# Shaping a minibinder for phospholipase A2

The target, phospholipase A2 from Pecora: MKVFGVIVVFASCCNSFWQFQRMVKHITGRSAFFSYYGYGCYCGLGGKGTPVDNTDRCCLAHDCCYERAKHLGCQPVLNGYQFRVVNGTVVCECSLGPGVSCLCGLRACECDTQSAYCFKENLPTYEKNFKQLSSRPHCGKHKLQC

The starting binder, 70 residues long: DTFKERFLEMLRDTKEFIKNDAAGNKEVLRIIKEVLEDALEEIEEEGTEDSKEIAKGVRKLIAFIDKLLQ

The site combines the target's aromatic Trp18, Phe33, Phe34 and Tyr37 with its positively charged Arg22, Lys25, Lys128 and Lys131. The binder meets it mainly through the first two of its three helices. All structures and effects on binding here are computed, not measured. Every mutation is in the binder, and each mutant is built on the running best and compared with it.

## Around the target's Trp18, Phe33 and Phe34

Q: What follows from changing phenylalanine 17 to serine and valine 35 to lysine? Binder Phe17 grazes target Ala11 and Trp18, while Val35 rests against target Trp18, Gln21 and Phe33.

A: The mutant is predicted to bind much more weakly, and no reliable pose emerges. A charge beside the target's rings may be costly, as may losing a large nonpolar side chain.

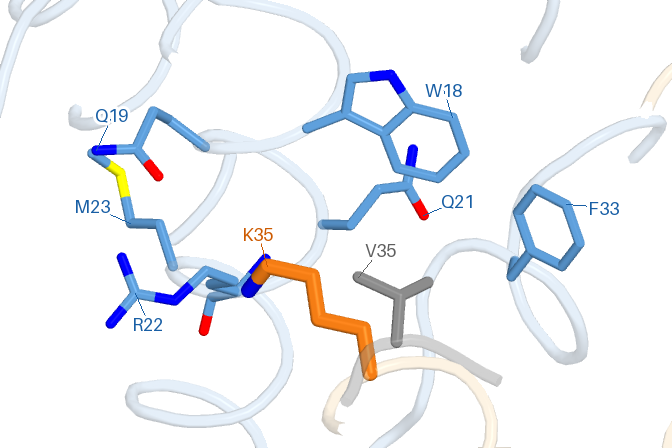
Valine 35 to lysine, overlaid on the earlier pose, with the old side chain gray, the new one orange and target residues including Trp18, Gln21 and Phe33 blue. These views use one predicted model apiece and draw its polar contacts as dashes; the description keeps to bonds found in a majority of the models.

Q: How about phenylalanine 7 to valine with glutamate 46 to tryptophan? Phe7 touches target Phe33 and Phe34; Glu46 touches target Phe34 and forms a salt bridge with Lys128.

A: Predicted binding is far weaker, with the binder's placement uncertain. Lost ring packing and a lost charge pair are both plausible causes.

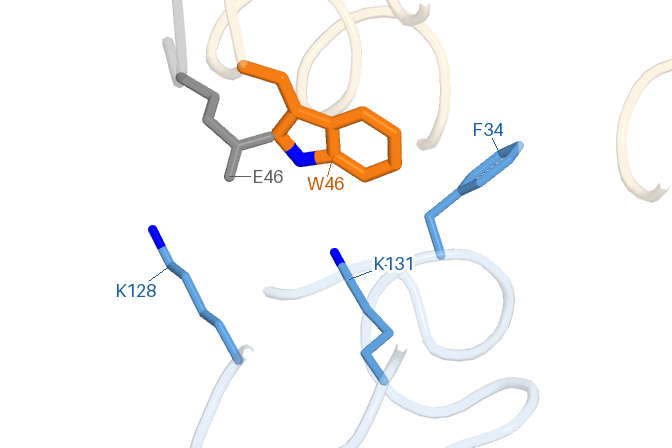
Glutamate 46 to tryptophan, near target Phe34, Lys128 and Lys131.

Q: What if we change phenylalanine 7 to tyrosine and methionine 10 to tyrosine? In helix 1, Phe7 meets target Phe33 and Phe34, and Met10 meets target Phe4, Phe33 and Tyr37.

A: This mutant is predicted to bind much more tightly and becomes the running best. Tyr7 keeps its predecessor's contacts, adds target Tyr37, and hydrogen-bonds to the backbone of Phe34 and Tyr37. Tyr10 lies against target Phe17, Phe33 and Tyr37 and hydrogen-bonds to Gln21. Rings tipped with hydroxyls seem to suit this aromatic surface and its polar atoms, though neither mutation can claim the gain alone.

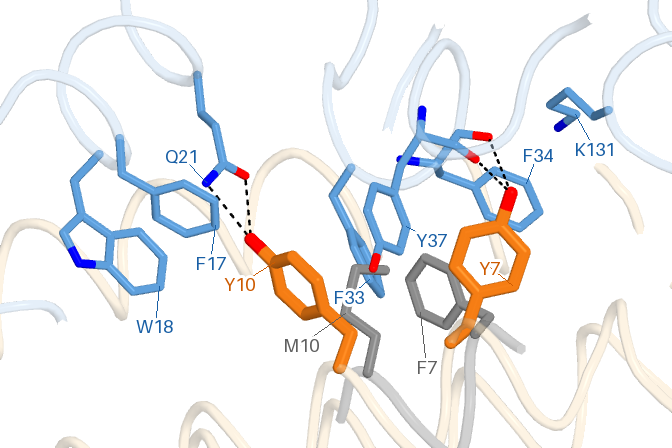
Methionine 10 to tyrosine and phenylalanine 7 to tyrosine, with target Gln21, Phe33, Phe34 and Tyr37.

## Helix 2 and its neighbours

Q: What do valine 28 to leucine and isoleucine 54 to arginine do? Val28 contacts target Cys13, and Ile54, in helix 3, just brushes target Phe34.

A: They give a far poorer predicted binder with no dependable pose. Since Ile54 hardly meets the target, arginine may instead disturb the binder's own packing.

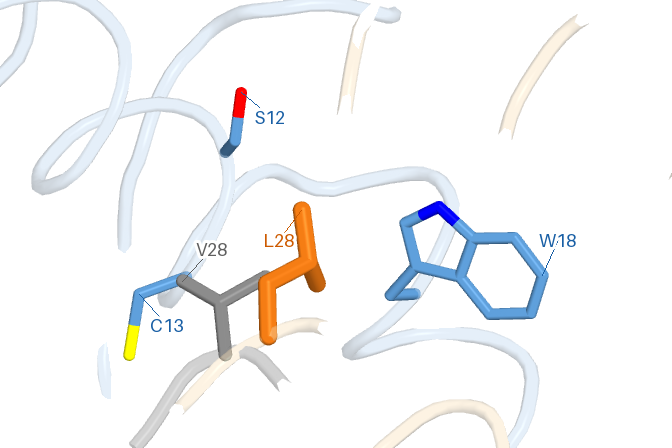
Valine 28 to leucine, beside target Ser12, Cys13 and Trp18.

Q: And arginine 6 to threonine with isoleucine 31 to lysine? Arg6 lies against target Tyr37 and Gly38 and hydrogen-bonds to the Lys131 backbone; Ile31 touches target Arg22.

A: The pair is predicted to be very harmful, and the complex cannot be modelled confidently. Threonine may be too short to replace arginine, while lysine could repel target Arg22.

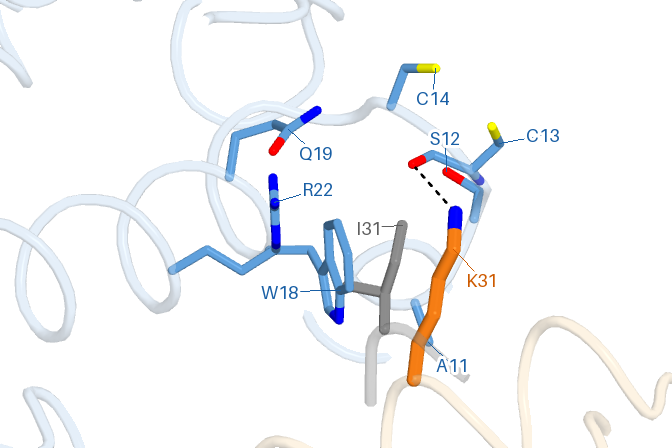
Isoleucine 31 to lysine, with target Cys14, Trp18 and Arg22.

Q: What comes of aspartate 13 to asparagine, alanine 23 to serine and valine 28 to methionine? Only Val28 has a steady target contact, with Cys13.

A: Predicted binding is stronger, and all three mutations join the running best. Asn13 reaches target Phe4, Met28 spans target Cys13 and Trp18, and Ser23, in a loop, makes no lasting contact. Methionine's longer reach may help, but its share is not isolated.

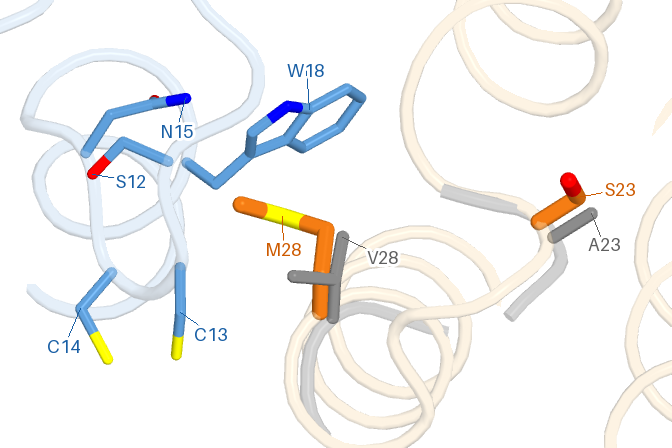
Valine 28 to methionine and alanine 23 to serine, near target Cys13 and Trp18.

## The aromatic centre and its rim

Q: How does tyrosine 10 to phenylalanine fare alongside glutamate 46 to isoleucine? Tyr10 touches target Phe4, Phe17, Phe33 and Tyr37 and hydrogen-bonds to Gln21. Glu46 touches target Phe34 and now pairs with Lys131.

A: The mutant is predicted to bind more weakly. Phe10 trades target Phe4 for Trp18, and Ile46 still meets target Phe34. The hydrogen bond and salt bridge both vanish, and either loss could matter.

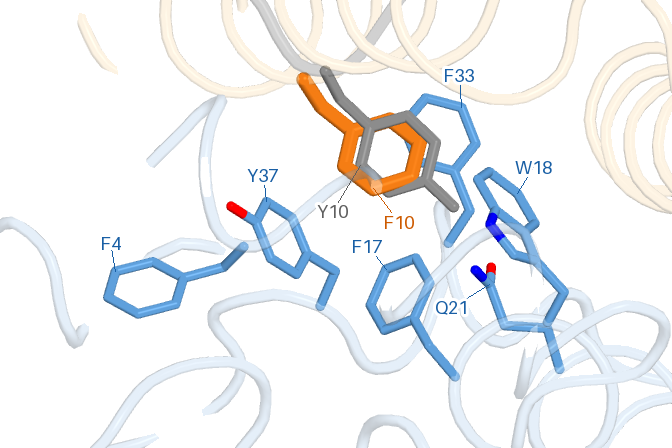
Tyrosine 10 to phenylalanine, among target Phe17, Gln21, Phe33 and Tyr37.

Q: What about serine 23 to alanine, methionine 28 to leucine and isoleucine 65 to valine? Met28 contacts target Cys13 and Trp18; the others have no steady partner on the target.

A: Predicted binding is about the same, so the running best stays. Leu28 keeps target Trp18 but loses Cys13. Leucine appears tolerable here, which casts suspicion on Arg54 in the earlier Leu28 mutant.

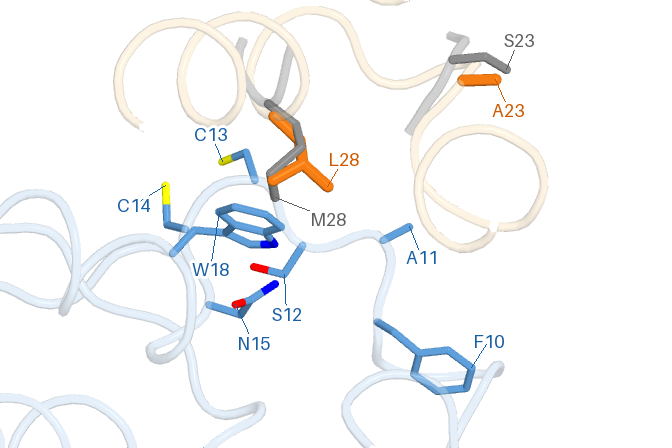
Methionine 28 to leucine and serine 23 to alanine, near target Cys13 and Trp18.

Q: What happens with phenylalanine 3 to isoleucine and glutamate 34 to isoleucine? Phe3 touches target Lys131 and Gln132, and binder Glu34 forms a salt bridge with target Arg22.

A: This is a much poorer predicted binder. Ile3 retains only target Gln132, and Ile34 scarcely reaches target Arg22. Isoleucine offers neither a broad ring nor a negative charge, which probably explains the drop.

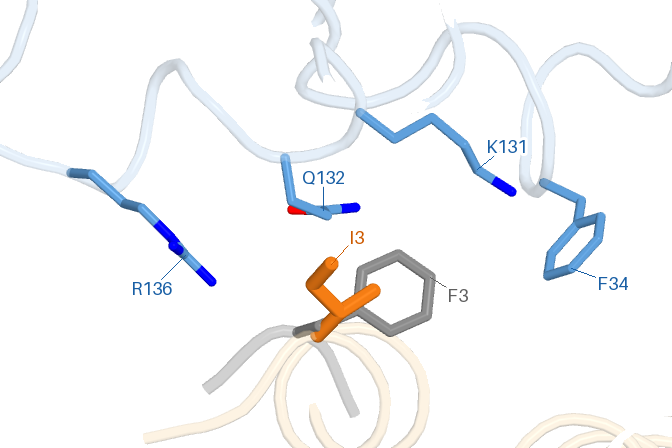
Phenylalanine 3 to isoleucine, with target Phe34, Lys131 and Gln132.

Q: What if we change tyrosine 10 to valine and valine 35 to tyrosine? Tyr10 sits among the target's rings and bonds to Gln21; Val35 meets target Trp18 and Gln21.

A: Predicted binding is far weaker, without a trustworthy pose. The swap may leave a hollow at binder position 10 while crowding position 35.

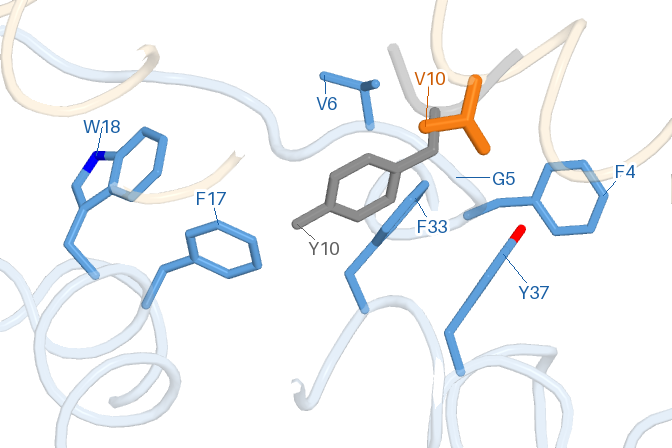
Tyrosine 10 to valine, among target Phe4, Phe17, Phe33 and Tyr37.

Q: How do tyrosine 7 to glutamate and aspartate 38 to isoleucine fare? Tyr7 contacts target Phe33 and Phe34, bonding to the latter's backbone; Asp38 lies against target Lys25.

A: Together they are predicted to be very harmful, leaving the binding geometry unresolved. Both look mismatched, placing a charge against rings and a hydrocarbon beside a lysine.

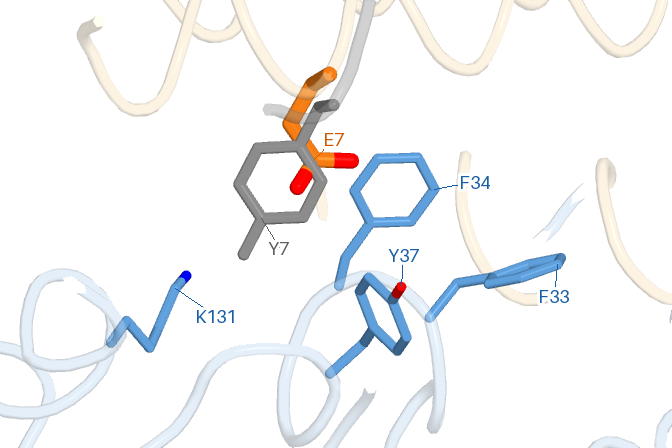
Tyrosine 7 to glutamate, beside target Phe33, Phe34 and Tyr37.

Q: And tyrosine 10 to arginine with methionine 28 to leucine? Tyr10 engages the target's aromatic cluster and Gln21, while Met28 touches target Cys13 and Trp18.

A: The result is a poorer predicted binder. Arg10 contacts target Phe33 and Tyr37 and hydrogen-bonds to their backbone, but loses Phe4, Phe17 and Gln21. Leu28 touches target Ala11, Ser12, Cys13 and Trp18. Given leucine's earlier tolerance, arginine is the likelier cause.

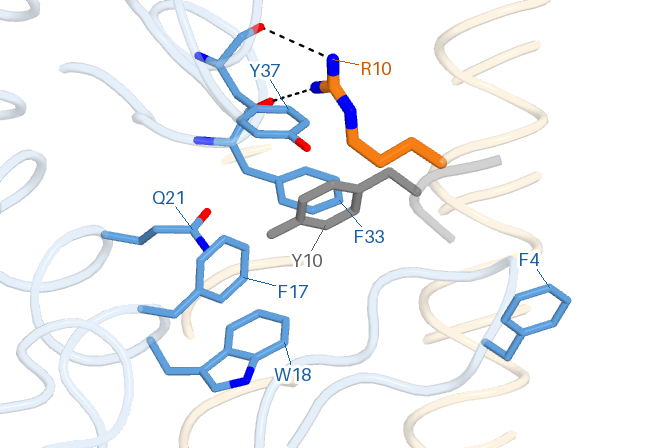
Tyrosine 10 to arginine, with target Gln21, Phe33 and Tyr37.

## Helix 3 and the binding face

Q: What do glycine 57 to alanine and isoleucine 65 to valine do? Both sit in helix 3, without steady target contacts.

A: The mutant is predicted to bind more tightly and becomes the running best. Neither new residue engages the target, so direct contacts cannot explain it. Elsewhere, Phe3 gains target Phe34 and Tyr37 but loses Gln132, and Arg6 gains a backbone hydrogen bond to target Tyr37. Alanine favors helices more than glycine does and may steady the fold, though it is not tested alone.

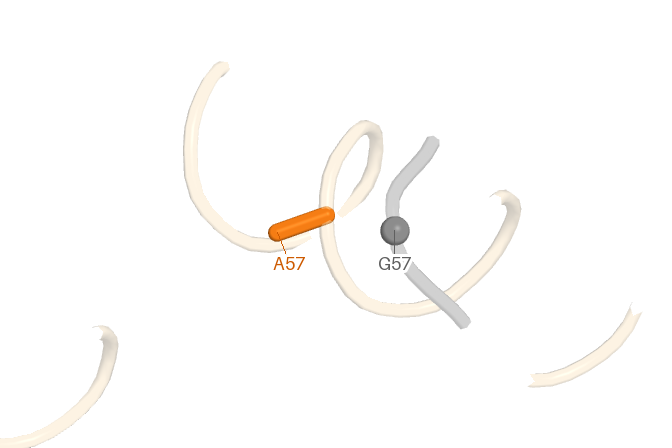
Glycine 57 to alanine, with no target residue close enough to draw.

Q: What follows from leucine 11 to phenylalanine, phenylalanine 17 to tyrosine and leucine 36 to tyrosine? Both leucines touch target Phe33, and binder Phe17 touches target Trp18.

A: Predicted binding is much weaker. All three keep their partners and Tyr36 adds target Trp18, but binder Phe3 and Arg6 lose their recent gains. The extra bulk may shift helix 1.

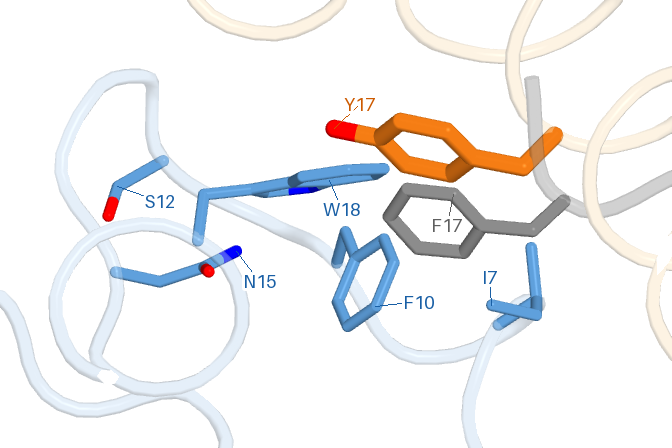
Phenylalanine 17 to tyrosine, near target Phe10, Asn15 and Trp18.

Q: How about tyrosine 10 to tryptophan and glutamate 46 to tyrosine? Tyr10 now rests on target Phe33 and Tyr37; Glu46 touches target Phe34 and pairs with Lys131.

A: This mutant is predicted to bind more weakly. Trp10 adds target Phe17 and Trp18, while Tyr46 meets target Phe34 and Lys128. The added packing may not repay the lost salt bridge, or tryptophan may fit less comfortably.

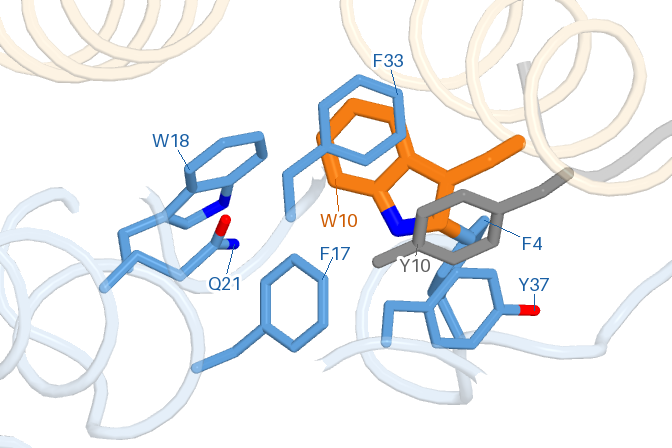
Tyrosine 10 to tryptophan, among target Phe17, Trp18, Phe33 and Tyr37.

Q: What comes of aspartate 21 to glutamate, glutamate 27 to aspartate and aspartate 38 to leucine? Asp21 grazes target Phe10, Glu27 skims target Cys14 and Gln82, and Asp38 contacts target Lys25.

A: The combination is predicted to be very harmful. Glu21 and Asp27 hold no steady target contacts, while Leu38 touches target Lys25 and Ser31. Only the leucine alters charge, suggesting that an acid beside Lys25 matters.

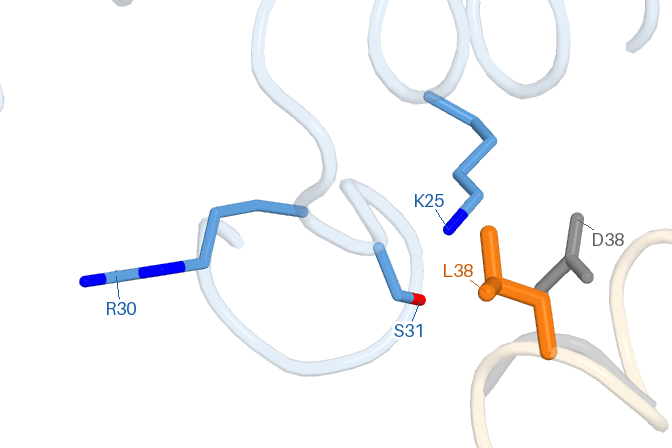
Aspartate 38 to leucine, beside target Lys25, Arg30 and Ser31.

## What the target wants

The best design overall carries Tyr7, Tyr10, Asn13, Ser23, Met28, Ala57 and Val65. It is a far better predicted binder than the start, with a confidently modelled interface.

Its sequence: DTFKERYLEYLRNTKEFIKNDASGNKEMLRIIKEVLEDALEEIEEEGTEDSKEIAKAVRKLIAFVDKLLQ

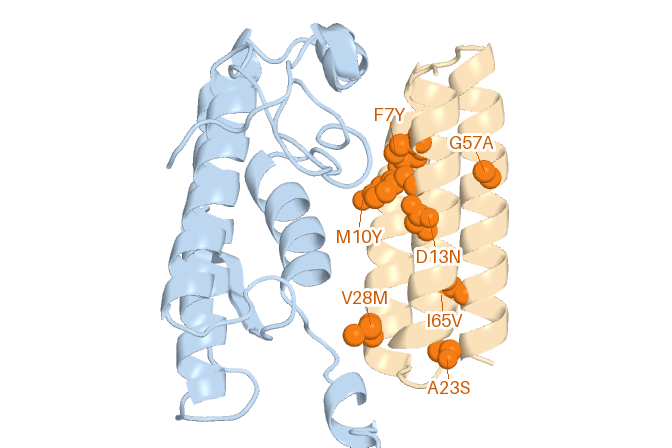
The whole final complex, with the target pale blue, the binder pale orange and side chains that differ from the start as orange spheres.

Because the mutations come in groups, each preference is an inference. The predictions favor tyrosines at binder positions 7 and 10, against target Phe33, Phe34 and Tyr37. Near target Trp18, they favor methionine or leucine at binder position 28 and compact nonpolar residues at 31 and 35. At the rim, they favor acids at binder positions 34, 38 and 46, facing target Arg22, Lys25 and Lys131. Keeping binder Phe3 and Arg6 also looks useful, as does alanine at 57.

The predictions disfavor small or charged residues in the aromatic centre, nonpolar replacements for the rim acids, and enlarging binder positions 11, 17 and 36 together.